The target is proteasome assembly chaperone 3 from Auxenochlorella protothecoides.

Target sequence: MGDGPESFPVRSRSLKISIQSEPADVFVSRYTDRVLVVISQLASFGTVLSTQREQVLGRGSTFKVDTLLGDRANPMPELCARQLAQSAADAGCDLPLLICLGLRPSAATLAGMRELLDAVAQHNIW

Starting nanobody, numbered sequentially along the chain: QVQLVETGGGLVQPGGSLRLSCTASGFTGPIHLMTWYRQAPGKQRELVAVIILVFDETNYTDSVRGRFTISRDNTKNMVYLQMNSLKPEDTAVYYCNVGFTDSWGQGTQVTVSS

Predicted structure:
Amino acid sequence: MGDGPESFPVRSRSLKISIQSEPADVFVSRYTDRVLVVISQLASFGTVLSTQREQVLGRGSTFKVDTLLGDRANPMPELCARQLAQSAADAGCDLPLLICLGLRPSAATLAGMRELLDAVAQHNIW
Amino acid sequence: QVQLVETGGGLVQPGGSLRLSCTASGFTGPIHLMTWYRQAPGKQRELVAVIILVFDETNYTDSVRGRFTISRDNTKNMVYLQMNSLKPEDTAVYYCNVGFTDSWGQGTQVTVSS
Repeated sequence: MGDGPESFPVRSRSLKISIQSEPADVFVSRYTDRVLVVISQLASFGTVLSTQREQVLGRGSTFKVDTLLGDRANPMPELCARQLAQSAADAGCDLPLLICLGLRPSAATLAGMRELLDAVAQHNIW
Repeated sequence: QVQLVETGGGLVQPGGSLRLSCTASGFTGPIHLMTWYRQAPGKQRELVAVIILVFDETNYTDSVRGRFTISRDNTKNMVYLQMNSLKPEDTAVYYCNVGFTDSWGQGTQVTVSS
């Protein structure tokens, strides 16, 4: 079920991908000044993060990643968010992201993250 | 411009309940996510509850899990926060938000005092 017609100022896309042999629902909604990204596997999402490009004097730009909800002791969600922000920027989208992640333990690993990022690039969801 | 109006706050004893309401207007396009934040005096605003409307999924910060419930009226542009078993540490101004907007309402004060 689509989230709205293409004539709305908000653009959105829903798709289903596979991460570590388990399905994941992906929803991306682009607003004028930000992008909502939801990646959820069968269960509720556990982590909410925001990303924002910031300029570092003399070193170009980087991404500030804030965990708004979830376990901050686990570094994988913040790494995933940073890589998603970079993937969006590489595809020409330099807007702040709000990212809701609900990954199974097998997907919340370096291998699962690699599969997720490959799928994001393959589908060009940005 | 997005406008957010929070209502339902008040003074309540520990263990009591309140139901907060949020009305959003001026938003262009469909609303896919709604949130509640709170800000206690001298603290930064913190995310309390999220509802992802496209998947009807919710989550909460750990300190309120099992006590607070975020919900939406599908026929109205409203979101609610049912707050049960309130504790003094829940005392704060509560704000709702839609999407990522930098626009905030005035919030609604919740005070839990014995």

Every structure and binding outcome here comes from a computational prediction, and none has been measured in the lab.

## Design 1: Thr101 to Arg

Thr101, in the binder's CDR3, only grazes the target's Arg34. Changing it to Arg leaves the ranking about the same, so the starting sequence remains the parent. The longer side chain forms a salt bridge with the target's Glu6, and the binder's Glu57 picks up contacts with target Ser44. An exposed salt bridge may gain little because water already satisfies both charges.

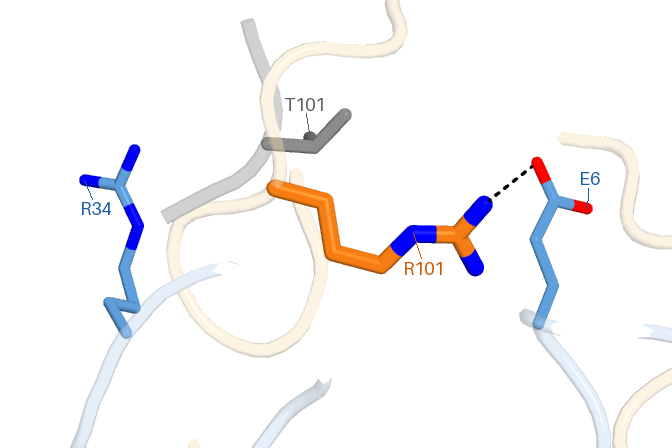
Thr101 to Arg beside target Glu6 and Arg34, with the old side chain in gray, the new one in orange and target residues in blue. Dashes in these pictures mark polar contacts in a single prediction; some don't hold up in repeat predictions, and the text doesn't count them.

## Design 2: His32 to Met

In CDR1, His32 rests against the target's Phe27 and hydrogen bonds to its Ser29 and Tyr31. The Met substitution is predicted to impair binding, and the model cannot place the binder reliably. Met offers a greasy surface but cannot reproduce the hydrogen bonds of the His ring, which this partly polar patch probably needs.

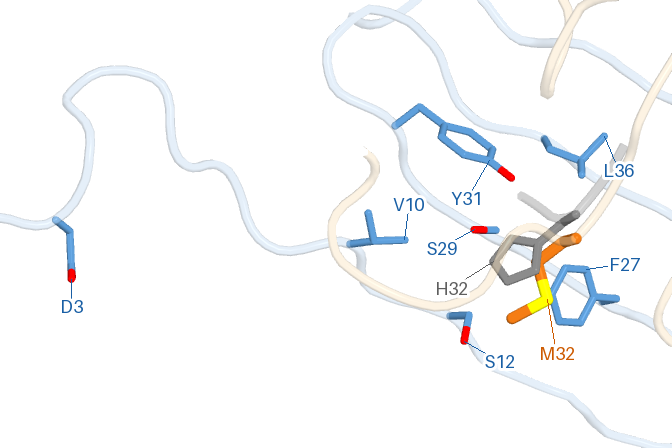
His32 to Met, with target Phe27, Ser29, Tyr31 and Leu36.

## Design 3: Phe100 to Gln

The binder's Phe100, in CDR3, lies against target Arg34 and Leu98. With Gln here, the design ranks worse and its position on the target becomes uncertain. A flexible, polar amide is probably a poor cover for Leu98 and the hydrocarbon stem of Arg34.

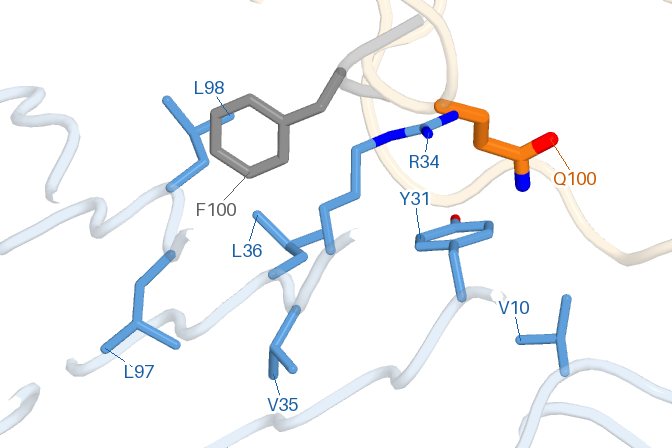
Phe100 to Gln, overlaid on the parent's pose, near target Tyr31, Arg34, Leu36 and Leu98.

## Design 4: Phe55 to Ile

Phe55 in CDR2 spreads across the target's Asp25, Phe27 and Val38. Swapping it for Ile makes no real difference in silico, and the parent sequence stays. Ile just brushes target Val38 and Ser40, and the binder's Glu57 loses its hydrogen bond to Ser40. Neither that bond nor the full aromatic ring appears essential.

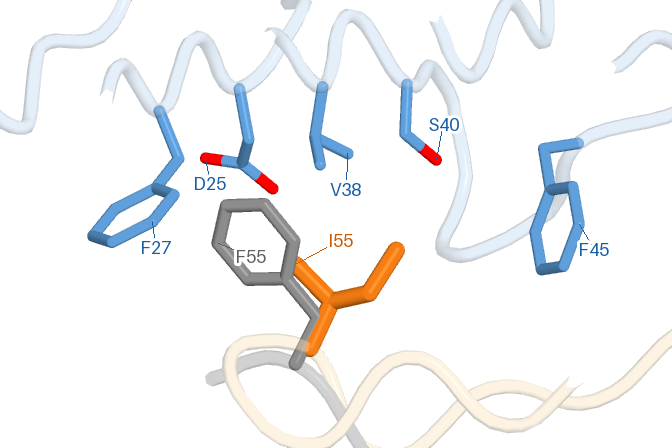
Phe55 to Ile, with target Asp25, Phe27, Val38 and Ser40.

## Design 5: Leu33 to Tyr

Leu33 of CDR1 meets two leucines on the target's strands, Leu36 and Leu98. The Tyr design underperforms in silico, with no dependable binding geometry. Its long ring and hydroxyl may be hard to accommodate in a nonpolar spot that suits Leu.

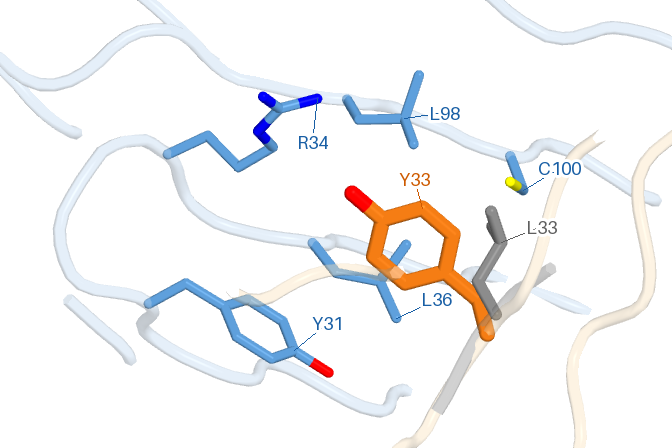
Leu33 to Tyr, with target Leu36, Leu98 and Cys100.

## Design 6: Ile52 to Phe

The binder's Ile52, in CDR2, sits among target Val38, Phe45 and Cys100. Putting Phe here weakens the modelled interaction, and no convincing arrangement of the complex emerges. The neighbors are hydrophobic, so the likely problem is size, with too little room for a rigid ring.

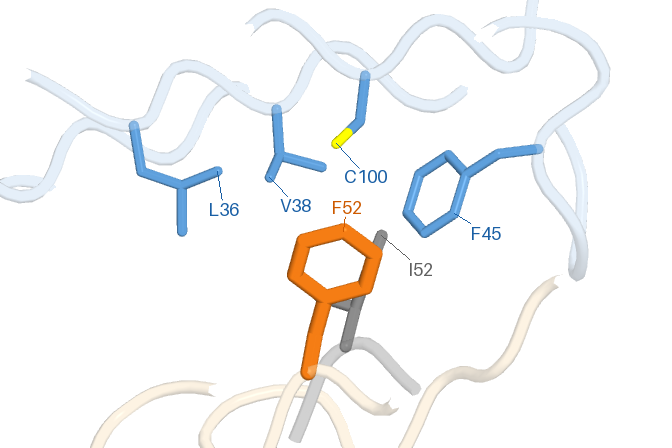
Ile52 to Phe, surrounded by target Leu36, Val38, Phe45 and Cys100.

## Design 7: Asn59 to Val

Asn59 in CDR2 touches the target's Phe45 and hydrogen bonds to its backbone. The Val design is predicted to bind more weakly, and its placement is unreliable. Val has no side-chain donor or acceptor, so it may leave that backbone group covered without a partner.

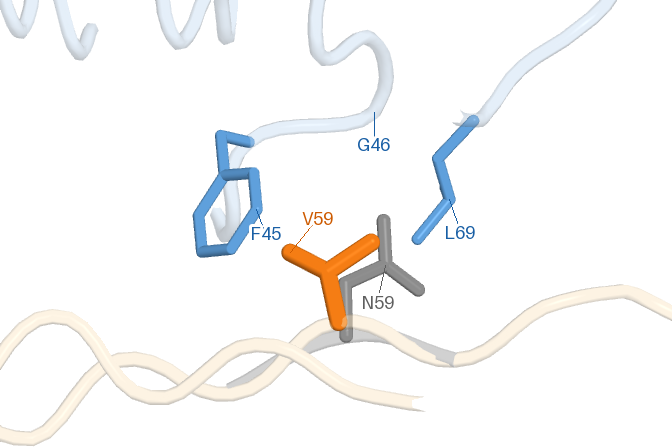
Asn59 to Val, overlaid on the parent's pose, with target Phe45, Gly46 and Leu69.

## Design 8: Leu33 to Met

This time Leu33, the CDR1 contact for target Leu36 and Leu98, becomes Met. The design ranks worse, again without a trustworthy model of the complex. Since Met is nonpolar and similar in size, greasiness alone seems insufficient, and Leu's compact, branched shape may matter.

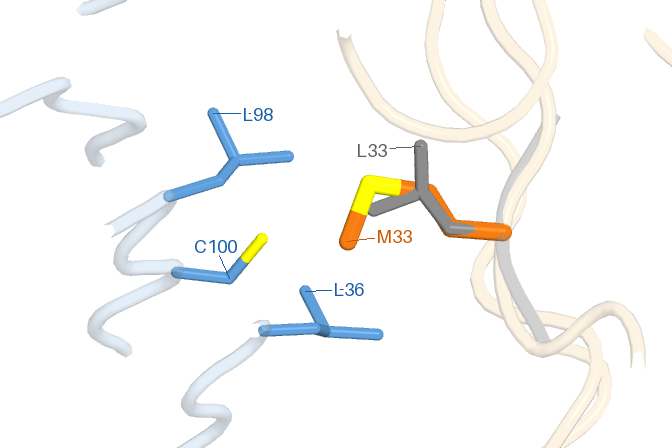
Leu33 to Met, overlaid on the parent's pose, with target Leu36, Leu98 and Cys100.

## Design 9: Thr58 to Ile

Thr58 in CDR2 makes only glancing contact with target Ser44 and Phe45. Replacing it with Ile is predicted to impair binding and leaves the docking in doubt. Such light contacts do not explain the result, though Thr58 might help position its binder neighbors, Glu57 and Asn59.

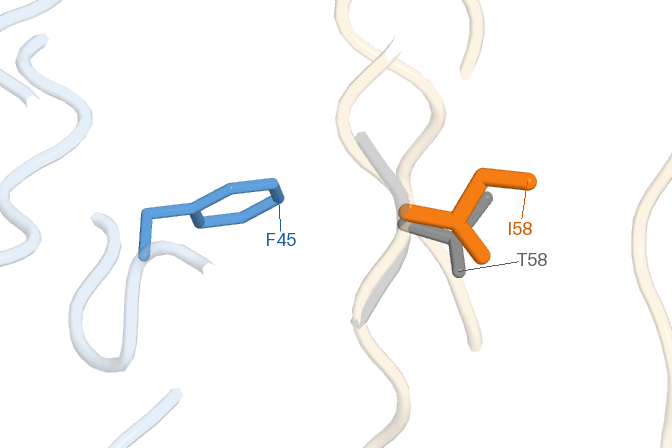
Thr58 to Ile, overlaid on the parent's pose, next to target Phe45.

## Design 10: Phe100 to Pro

Phe100, the CDR3 residue lying on target Arg34 and Leu98, now becomes Pro. The modelled interaction gets much stronger, and this design becomes the parent sequence.

Although smaller, Pro keeps both contacts and adds the target's Tyr31 and Leu36. The binder's Glu57 also settles against target Ser44. Pro's compact nonpolar ring probably nestles closer to the surface than Phe can, while its restricted backbone may hold CDR3 in a suitable shape. Gln offers neither advantage.

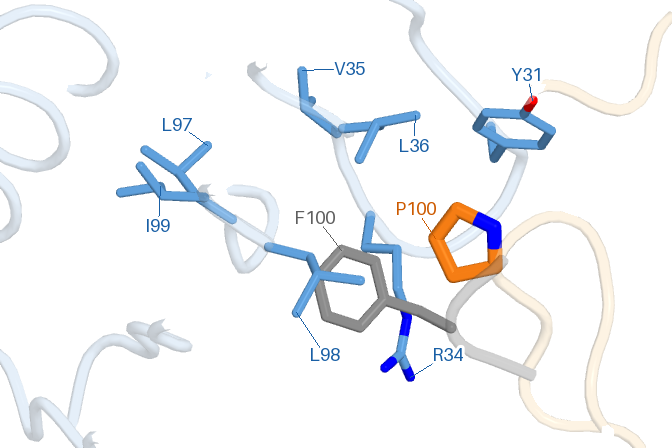
Phe100 to Pro, with target Tyr31, Arg34, Leu36 and Leu98.

## Design 11: Ile52 to Gln

On the Pro100 parent, the binder's Ile52, which contacts target Val38, Phe45 and Cys100, is changed to Gln. The design outperforms its parent in silico and takes its place.

Gln touches the same residues, and the contact changes lie elsewhere. The binder's His32 gains target Leu36 but loses its hydrogen bond to Ser29, binder Leu33 eases away from Leu36, and binder Asp102 meets target Asp33. These shifts do not clearly explain the gain. A slim, flexible side chain may let the binder settle in a way that bulky Phe does not.

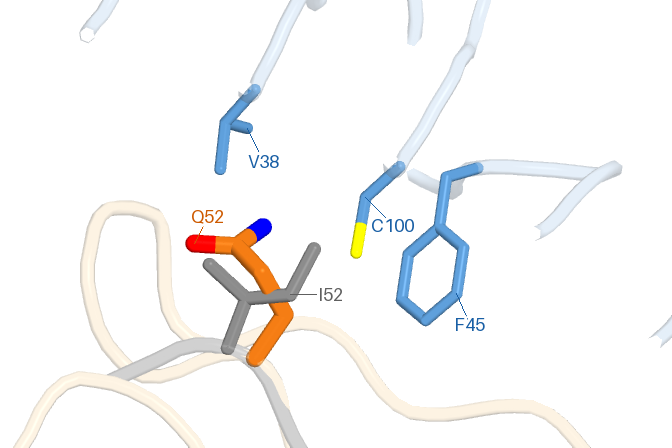
Ile52 to Gln, among target Val38, Phe45 and Cys100.

## Design 12: Pro30 to Ala and Pro100 to Ser

In the current parent, Pro30 of CDR1 touches target Val10, and Pro100 of CDR3 rests on target Tyr31 and Arg34. With Ala and Ser in their respective places, the design ranks far worse.

Ala30 makes no lasting contact, and Ser100 keeps only Tyr31. The backbones of binder Thr101 and Asp102 gain hydrogen bonds to target Asp33, but binder Gly99 loses its backbone bond to Tyr31. Removing the prolines may loosen both loops, though the effects of the two substitutions cannot be separated.

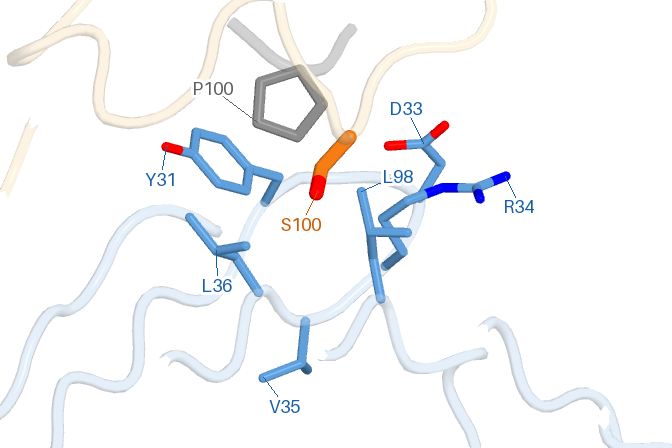
Pro100 to Ser, with target Tyr31, Asp33, Arg34 and Leu98.

## Design 13: Glu57 to Leu

Glu57 in CDR2 lies along the target loop of Ala43, Ser44 and Phe45, hydrogen bonding to Ser40 and the Phe45 backbone. Predicted binding is essentially unchanged with Leu, and the parent sequence is kept. Leu covers the same loop without the hydrogen bonds. Their loss may be offset by no longer having to pull a charged group out of water.

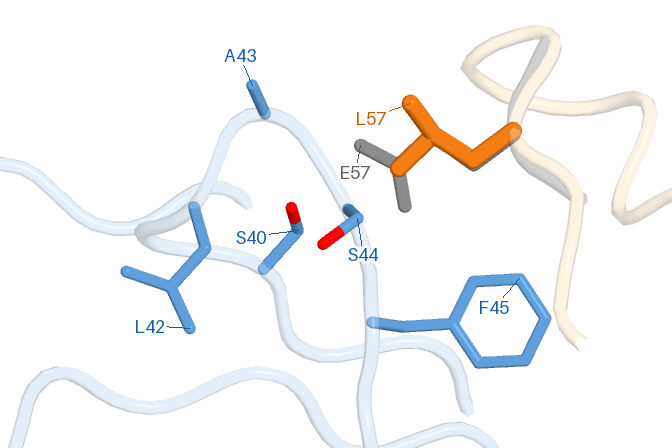
Glu57 to Leu, beside target Ser40, Ala43, Ser44 and Phe45.

## Design 14: Asn59 to Phe

The binder's Asn59 now touches target Phe45 and Leu69 and still hydrogen bonds to the Phe45 backbone. With Phe in its place, the modelled interaction gets weaker.

The ring reaches target Gly46, Val48 and Cys100, but the hydrogen bond disappears. Binder Leu47 also loses Val48, Gln52 loses Cys100, and Asp102 loses target Asp33. Phe seems to displace existing contacts, and its shared shortcoming with Val suggests that Asn's hydrogen bond matters.

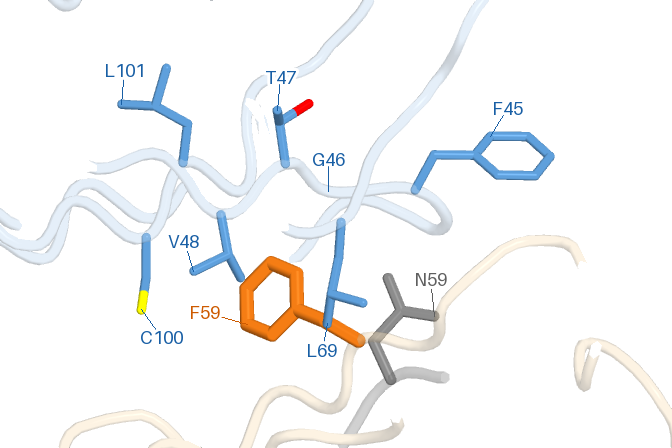
Asn59 to Phe, with target Phe45, Gly46, Val48, Leu69 and Cys100.

## Design 15: Leu33 to Lys

In this parent, Leu33 of CDR1 only skims target Leu36, Leu98 and Cys100. The Lys design is predicted to bind far more weakly, and the model finds no reliable placement for it. Even a lightly touching residue can sit in a nonpolar space, where burying a charge would be costly.

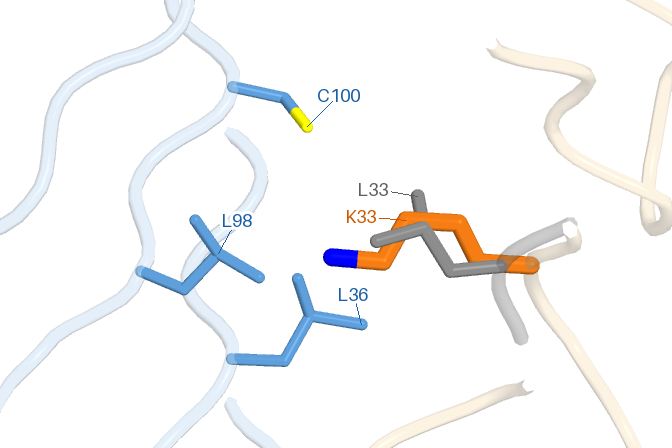
Leu33 to Lys, overlaid on the parent's pose, with target Leu36, Leu98 and Cys100.

## Design 16: Glu57 to Leu and Pro100 to Met

Binder Glu57, which contacts the target from Ser40 to Phe45, becomes Leu, while Pro100, against target Tyr31 and Arg34, becomes Met. The pair underperforms badly in silico.

Leu57 still covers the loop. Met100 touches target Arg34 and Leu98 and makes a backbone hydrogen bond to Arg34, which also gains a salt bridge with binder Asp102. However, binder Gly99 loses its bond to Tyr31, and Gln52 leaves target Cys100. Because Leu57 alone is neutral, Met100 is the likely cause, perhaps through the loss of Pro's fit and rigidity.

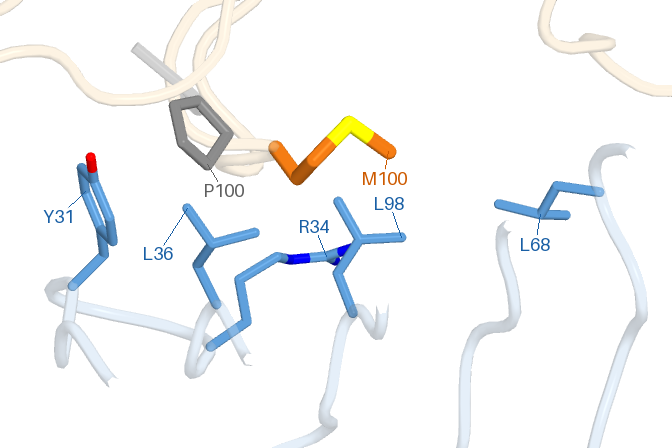
Pro100 to Met, with target Tyr31, Arg34, Leu36 and Leu98.

## Design 17: Phe55 to Gln and Glu57 to Trp

Both substitutions fall in CDR2. Phe55 currently touches target Asp25, Val38 and Ser40, and Glu57 hydrogen bonds to Ser40 and the Phe45 backbone. With Gln55 and Trp57, the design ranks much worse.

Gln55 has no consistent contact, while Trp57 covers target Ser40 and Ala43 to Phe45 and bonds to the Ala43 backbone. Binder His32 and Leu33 rearrange their contacts, Gln52 loses target Cys100, and Gly99 loses its bond to Tyr31. Lost nonpolar contact at 55, added bulk at 57, or both could be shifting the binder.

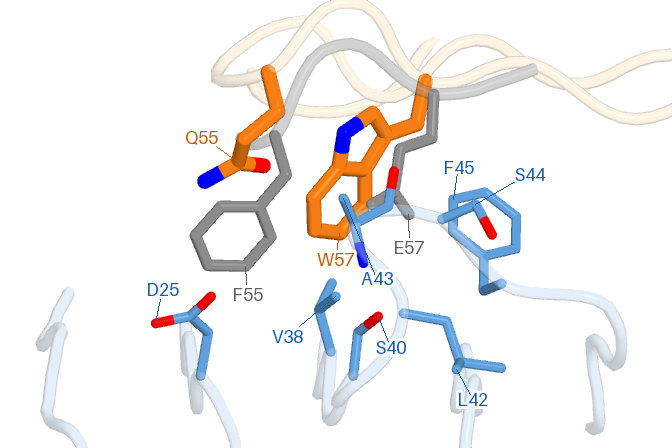
Phe55 to Gln and Glu57 to Trp, with target Asp25, Val38, Ser40, Ala43 and Phe45.

## Design 18: Gly99 to Leu

Gly99 in CDR3 hydrogen bonds through its backbone to the target's Tyr31. The Leu substitution is predicted to impair binding.

Leu touches target Tyr31, Arg34, Leu36 and Leu98, but the hydrogen bond is gone, as are the contacts of binder Gln52 with Cys100 and Asp102 with Asp33. The added side chain may crowd the patch that Pro100 already uses, or prevent a backbone shape that Gly allows.

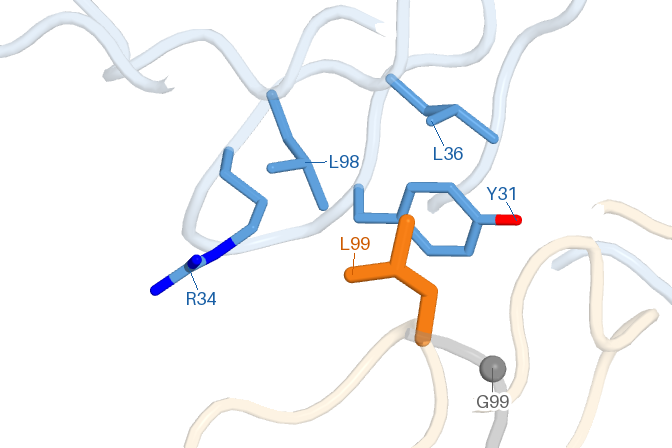
Gly99 to Leu, with target Tyr31, Arg34, Leu36 and Leu98.

## Design 19: Gly29 to Glu and Glu57 to Gln

Gly29 in CDR1 has no regular contact with the target, whereas Glu57 in CDR2 bonds to target Ser40 and the Phe45 backbone. With Glu29 and Gln57, the design is predicted to bind more tightly and becomes the parent sequence.

Glu29 leans on target Tyr31 and hydrogen bonds to both the side chain and backbone of Thr32. Gln57 keeps the Ser40 bond and the loop contacts, exchanging the Phe45 backbone bond for bonds to the backbone of Leu42 and Ala43. Unlike a carboxylate, its amide can donate to backbone carbonyls. Either substitution could account for the gain, since neither is tested alone.

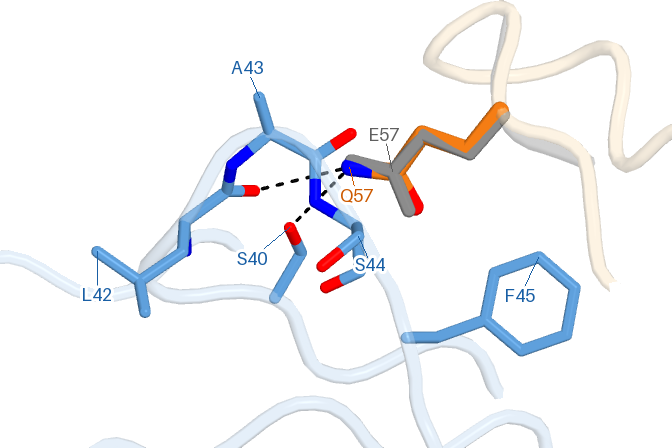
Glu57 to Gln, with target Ser40, Leu42, Ala43, Ser44 and Phe45.

## What the predictions favor

Design 19 is the best overall. It carries Gly29 to Glu, Ile52 to Gln, Glu57 to Gln and Phe100 to Pro, ranks far better than the starting nanobody, and has a confidently predicted interface.

Final sequence: QVQLVETGGGLVQPGGSLRLSCTASGFTEPIHLMTWYRQAPGKQRELVAVIQLVFDQTNYTDSVRGRFTISRDNTKNMVYLQMNSLKPEDTAVYYCNVGPTDSWGQGTQVTVSS

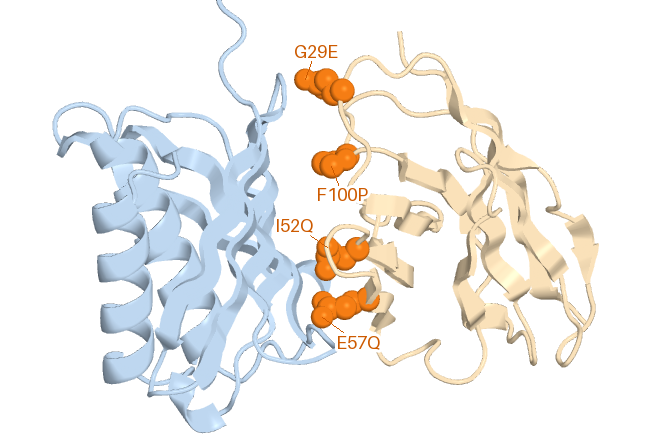
The final complex, with the target in pale blue, the binder in pale orange and the side chains that differ from the start as orange spheres.

This target presents a largely nonpolar face of strands, bordered by polar groups. Near its Tyr31, Arg34, Leu36 and Leu98, the predictions favor compact binder residues: Pro100, which gives the clearest gain, Gly99 beside it, and Leu33. Against target Val38, Phe45 and Cys100, binder position 52 does best with slender Gln. Position 55 accepts either Phe or Ile. Binder Val50 and framework Leu47 add nonpolar contact with target Phe45 and with Val48, Leu68 and Leu69, respectively, though neither is varied here.

Around that face, the model prefers hydrogen bonding side chains: binder His32 for target Tyr31, Asn59 for the Phe45 backbone and, as a pair, Glu29 for Thr32 and Gln57 for Ser40 and the adjoining loop.

The predictions argue against bulk at binder positions 52 and 99, nonpolar replacements at 32, 58 and 59, and giving up Pro100 or Leu33, especially for a charge at 33. New contacts alone are a poor guide, since several designs gain them while losing existing ones and rank worse.